# Design review: a nanobody against a Bacillaceae VOC domain-containing protein

Target, a VOC domain-containing protein from Bacillaceae: MAFKIELFVIDLHQSIHFYQEILGCSLMKQGENSALFKNEDTFLLLTGESILDEDHYFKKRNLANKGVGVELILSVDDVNDHYEQITKVALGVIESPIKHQSWGATDFRVIDPDGYYIRLTSKG

Starting nanobody, numbered sequentially along the chain: QLQLVESGGGLVQAGGSMRLSCAASGSIGIYNMGWHRQAPGKQRELVAAIYFNRPEYDDSVKGRFTISRDNTKNTVYLQMNSLKVEDTAVYYCARTSRVRGETETYWGQGTQVTVSS

All structures and outcomes here were predicted by a computational model, and none has been tested experimentally.

## 1. G29→L and F52→K

The first mutant changed the binder's CDR1 with G29→L and its CDR2 with F52→K. The starting design had no reliable pose, so neither old residue had assignable contacts. Predicted binding was weaker, and the start remained the current lead. The mutant's placement was also uncertain, leaving no structural explanation.

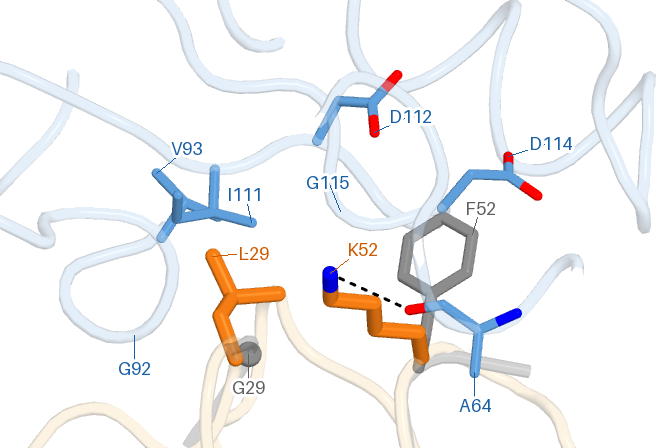
G29→L and F52→K near target G92, V93 and I111, with the old binder overlaid on the new pose (old side chains gray, new orange, target blue). Here and below, any dashes link polar atoms that lie close in one sampled model; the text counts only contacts that most of the models share.

## 2. N32→M and Y51→W

N32→M in CDR1 and Y51→W in CDR2 enlarged two binder residues with no established partners. The pair was computed to be unfavorable and was dropped. The added hydrophobic bulk produced no dependable pose.

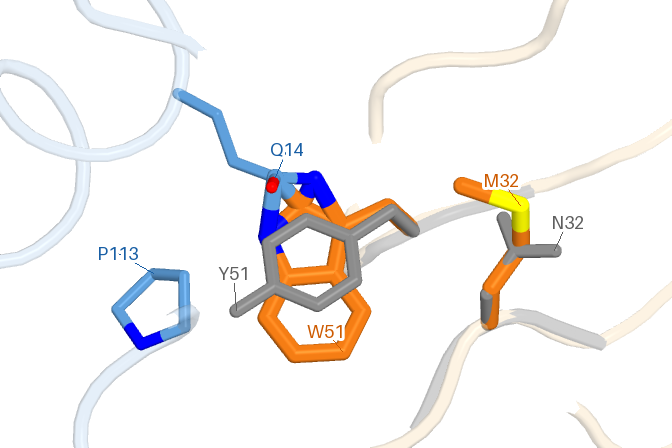
N32→M and Y51→W near target Q14 and P113, with the old binder overlaid on the new pose.

## 3. R98→Y and R100→L

R98→Y and R100→L removed two positive charges from the binder's CDR3, whose contacts were undefined. These changes were expected to hurt and were not kept. With the docking still unresolved, the cause was unclear.

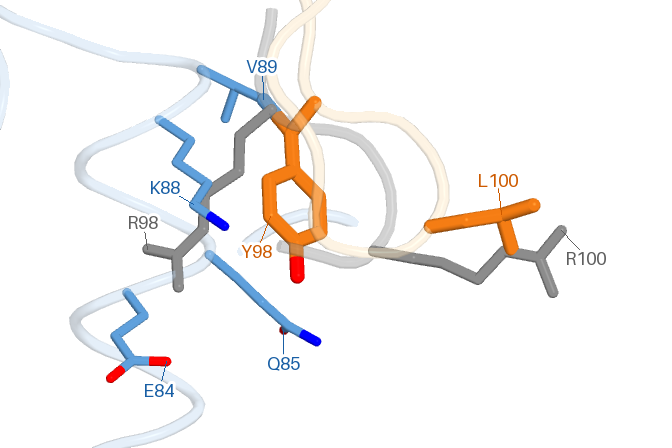
R98→Y and R100→L near target Q85, K88 and V89, with the old binder superposed on the new pose.

## 4. N32→L and E102→G

N32→L made binder position 32 nonpolar, while E102→G removed an acidic CDR3 side chain. Neither original residue had known contacts. The modelled interaction got weaker, so the start stayed in place. No trustworthy pose emerged to explain why.

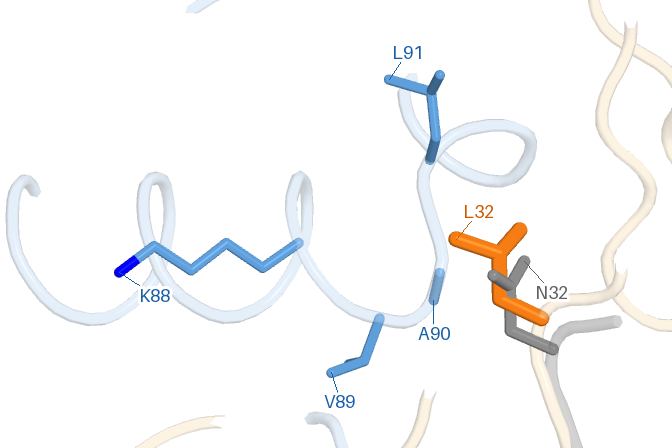
N32→L beside target K88, V89, A90 and L91.

## 5. R54→K and E56→M

In the binder's still unplaced CDR2, R54→K preserved a positive charge and E56→M removed a negative one. Predicted binding was about the same, and the current lead was retained. The mutant's orientation remained uncertain too.

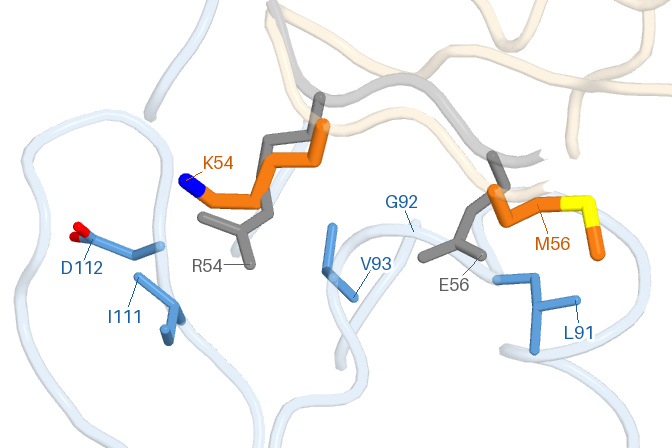
R54→K and E56→M near target L91, G92 and I111.

## 6. N32→Q and V99→I

N32→Q and V99→I each added one carbon to a binder side chain without defined contacts. Predicted binding was far stronger, and this mutant became the current lead.

A credible pose appeared. Binder Q32 hydrogen-bonded to the backbone of target K88, A90 and L91 and rested against V89, while binder I99 only grazed target E21. Glutamine's longer reach probably let its amide engage backbone groups that asparagine could not, with bonds that methionine and leucine cannot supply. Neither change was tested alone, however.

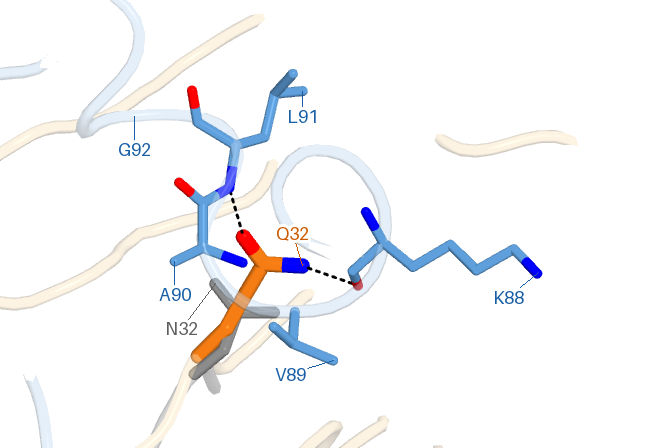
N32→Q beside the target stretch from K88 to G92.

## 7. Q32→Y and E104→K

Q32→Y replaced the binder amide bonded to the backbone of target K88, A90 and L91. E104→K reversed a CDR3 charge that had no consistent target contact. The pair was predicted to destabilize the complex greatly and was rejected. The defined pose vanished, plausibly because a bulky ring could not reproduce glutamine's bonds, though the charge reversal may have contributed.

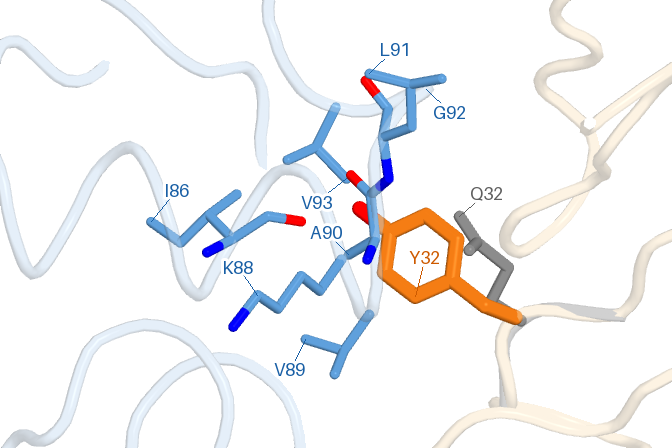
Q32→Y near target K88, A90 and L91, with the mutant overlaid on the earlier pose.

## 8. F52→Y and T96→S

F52→Y added a hydroxyl to the binder ring lying against target Q14 and P113. T96→S removed a methyl from a CDR3 residue touching target V89. The combination was computed to be unfavorable, leaving the current lead unchanged.

Both positions kept their partners, and the backbone of binder I30 gained a hydrogen bond to target H17. The contacts therefore did not explain the loss, although serine may have covered V89 less well.

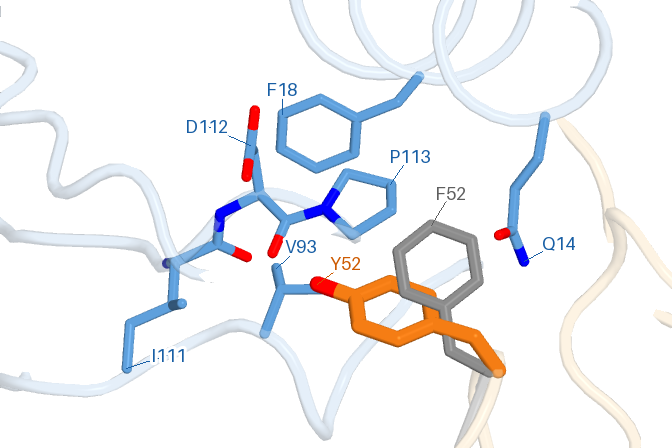
F52→Y among target Q14, F18 and P113.

## 9. S97→D and R98→T

S97→D and R98→T made CDR3 more negative. Binder S97 had only brushed target V89, whereas R98 had leaned on target Q85 and V89. The modelled interaction got much weaker, and both changes were discarded. The binder could no longer be placed reliably, perhaps because it lost arginine's long packing surface or gained a carboxylate near nonpolar V89.

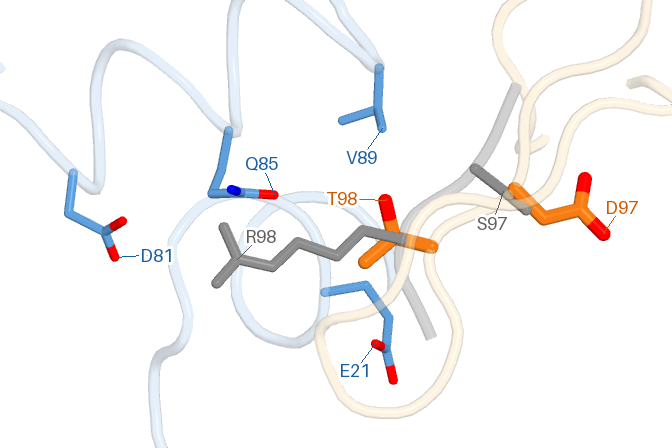
S97→D and R98→T with target E21, Q85 and V89.

## 10. Q32→I and R98→Q

Q32→I removed the binder amide that held the target backbone around A90, and R98→Q shortened the side chain against target Q85 and V89. Together they were expected to hurt badly, so neither was kept. No clear pose survived. Isoleucine's inability to form side-chain hydrogen bonds was a likely factor, but could not be separated from the loss of arginine.

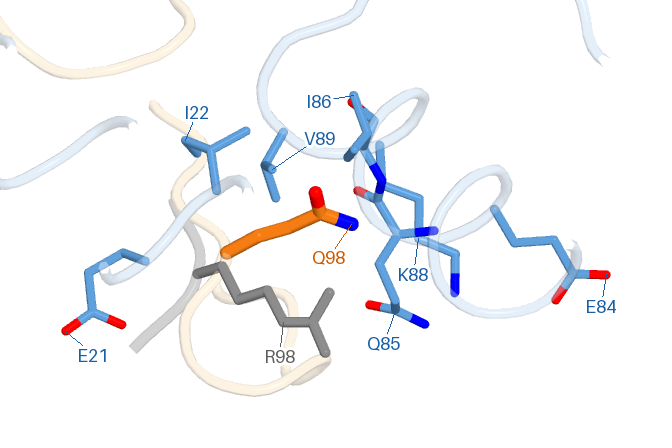
R98→Q near target E21, Q85 and V89, with the mutant superposed on the earlier pose.

## 11. E56→R and T96→V

E56→R reversed the charge of the binder residue contacting target L91 and G92. T96→V swapped a hydroxyl for a methyl beside target V89. This mutant was predicted to stabilize the complex and became the current lead.

Both residues kept their packing, and R56 added hydrogen bonds to the backbone of target G92 and I94. Elsewhere, binder R54 gained a bond to the backbone of target I111, and binder T103 met target V89. Valine probably suited that nonpolar neighbor, while position 56 may have benefited from the new bonds or simply from losing its acid.

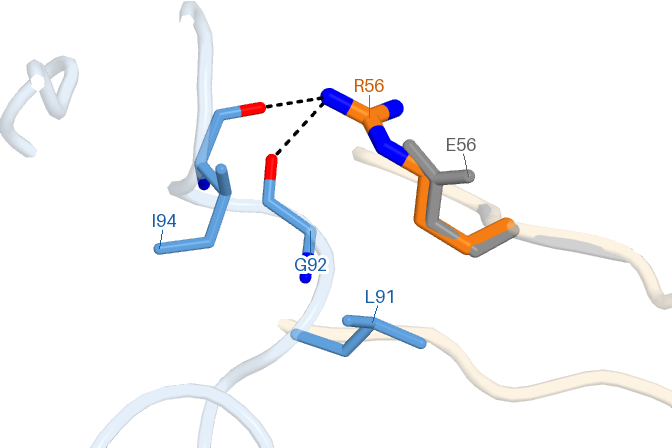
E56→R beside target L91, G92 and I94.

## 12. I30→V and T103→S

I30→V trimmed the CDR1 residue nestled against target H13, Q14 and H17, and T103→S trimmed a CDR3 contact with target V89. Predicted binding was far weaker, and the current lead stood. The pose became uncertain. Reduced packing on two target helices may have mattered, but the contacts did not account for so large an effect.

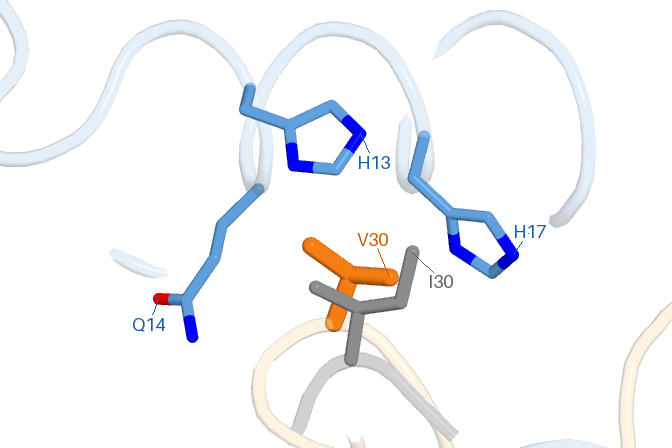
I30→V beside target H13, Q14 and H17.

## 13. I30→S and I99→R

I30→S put a small polar residue where the binder had contacted target H13, Q14 and H17. I99→R placed a positive charge where it had skimmed target E21. The changes were computed to be unfavorable and were set aside.

S30 kept only a faint contact with H17, R99 hardly engaged E21, and binder R54 lost its bond to target I111. Lost packing at position 30 was a plausible cause, though it was unclear why this pose survived when the valine mutant's had not.

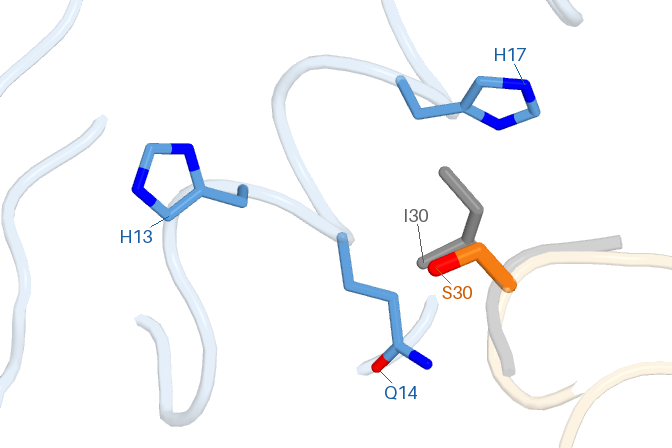
I30→S beside target H13, Q14 and H17.

## 14. Q32→L and R54→K

Q32→L replaced the binder glutamine then bonded to the backbone of target K88 and L91. R54→K replaced an arginine that touched target G92 and I111 and bonded to the backbone of I111 and D112. The modelled interaction weakened sharply, and the mutant was dropped. It had no dependable pose, possibly because leucine lacks an amide and lysine cannot match arginine's spread of hydrogen-bond donors.

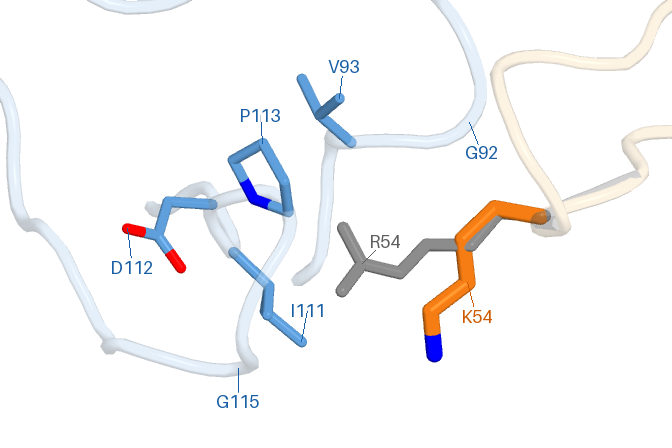
R54→K near target G92, I111 and D112, with the mutant overlaid on the earlier pose.

## 15. R56→E and I99→V

R56→E and I99→V restored two starting residues. Binder R56 had contacted target L91 and bonded to the backbone of G92 and I94, while I99 had lightly touched target E21. The reversions were expected to hurt and were not adopted.

E56 kept the packing without those bonds, and binder R54 lost its bond to target I111. V99 grazed E21 just as isoleucine had, making position 56 the likelier cause.

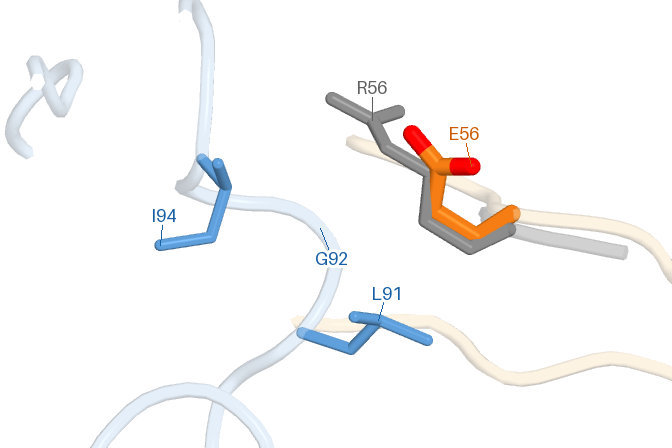
R56→E beside target L91, G92 and I94.

## 16. F52→S and R56→A

F52→S removed the binder ring against target Q14 and P113. R56→A removed the long side chain reaching target L91, G92 and I94. The pair was computed to be highly favorable, giving a new current lead.

S52 retained Q14, and A56 retained L91. Hydrogen bonds formed from binder Y51 and the I30 backbone to target Q14, and from binder Q32 to the backbone of target A90. Meanwhile, binder R54 lost its bonds to target I111 and D112, and binder R98 stopped packing against target Q85. A slimmer CDR2 may have let the binder settle better around Q14, although neither change could be credited alone.

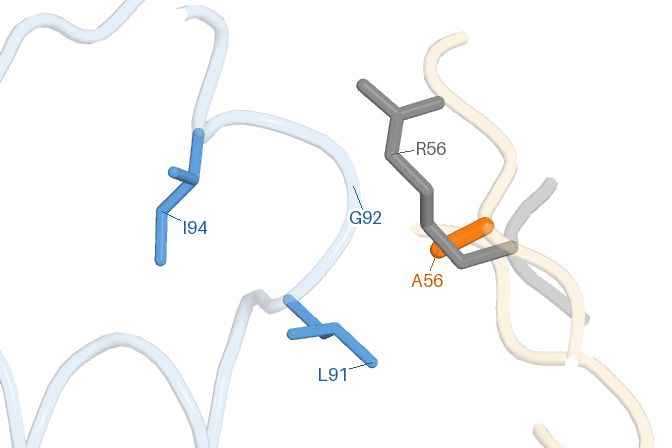
R56→A beside target L91, G92 and I94.

## 17. R54→S and R100→I

R54→S shortened the binder residue that bonded to the backbone of target G92 and lay against G92 and I111. R100→I altered one whose backbone bonded to target E21. Predicted binding was weaker, so both arginines stayed.

I100 preserved the backbone bond. S54 touched target G92 and V93 but lost its hydrogen bond and the I111 contact, suggesting that reach mattered at position 54.

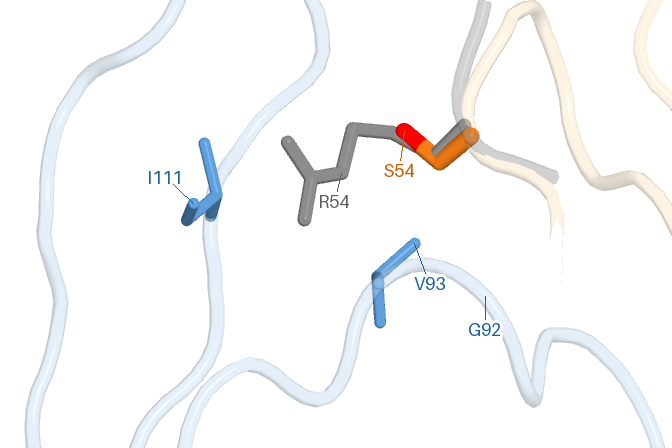
R54→S near target G92, V93 and I111.

## 18. S52→G and V96→I

S52→G removed the binder side chain touching target Q14, and V96→I enlarged one against target V89. The modelled interaction was essentially unchanged, and the current lead was kept.

G52 made little contact with Q14, but binder Y51 gained packing there. Binder I96 and T103 contacted target K88 instead of V89. The gains and losses may have cancelled.

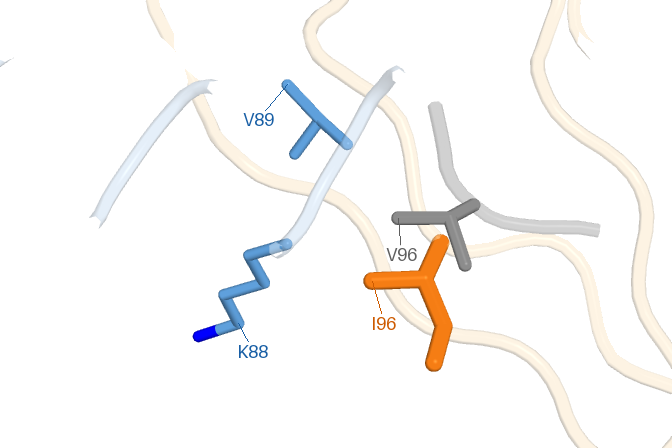
V96→I beside target K88 and V89.

## The final design and what the predictions favor

The best design was mutant 16, which carried N32→Q, F52→S, E56→A, T96→V and V99→I. It had a confidently modelled interface and far stronger predicted binding than the start.

Final sequence: QLQLVESGGGLVQAGGSMRLSCAASGSIGIYQMGWHRQAPGKQRELVAAIYSNRPAYDDSVKGRFTISRDNTKNTVYLQMNSLKVEDTAVYYCARVSRIRGETETYWGQGTQVTVSS

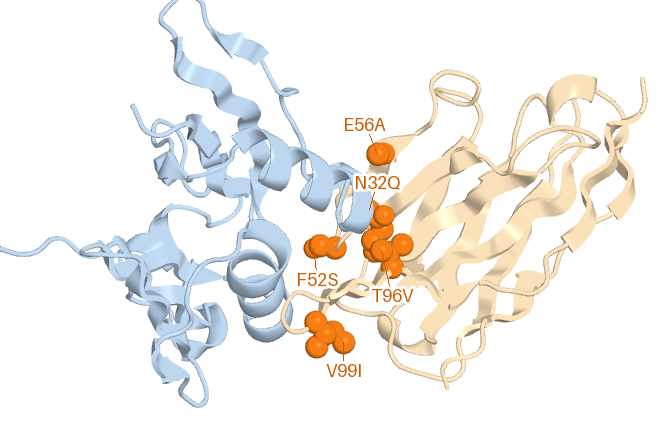
The final complex, with the target pale blue, the binder pale orange and side chains that differ from the start as orange spheres.

The predictions favored polar side chains long enough to reach the target's backbone: binder Q32 for target K88, A90 and L91, and binder R54 for target G92. They also favored packing against its helices, with binder I30 on target H13, Q14 and H17, and binder V96 and T103 on target V89.

The binder's aromatic Y51 lay against target H17, F18, I22, A90 and V93 and hydrogen-bonded to Q14, H17 and the F18 backbone. Binder R98 spanned target H17, E21, Q85 and V89, while binder R100 and G101 held E21 through their backbones.

Because changes came in pairs, preferences at single positions remain inferences. Within that limit, the predictions favored keeping these anchors and using small residues at binder positions 52 and 56. They argued against replacing Q32, shortening I30, R54 or R98, and placing an acid at position 56 or 97.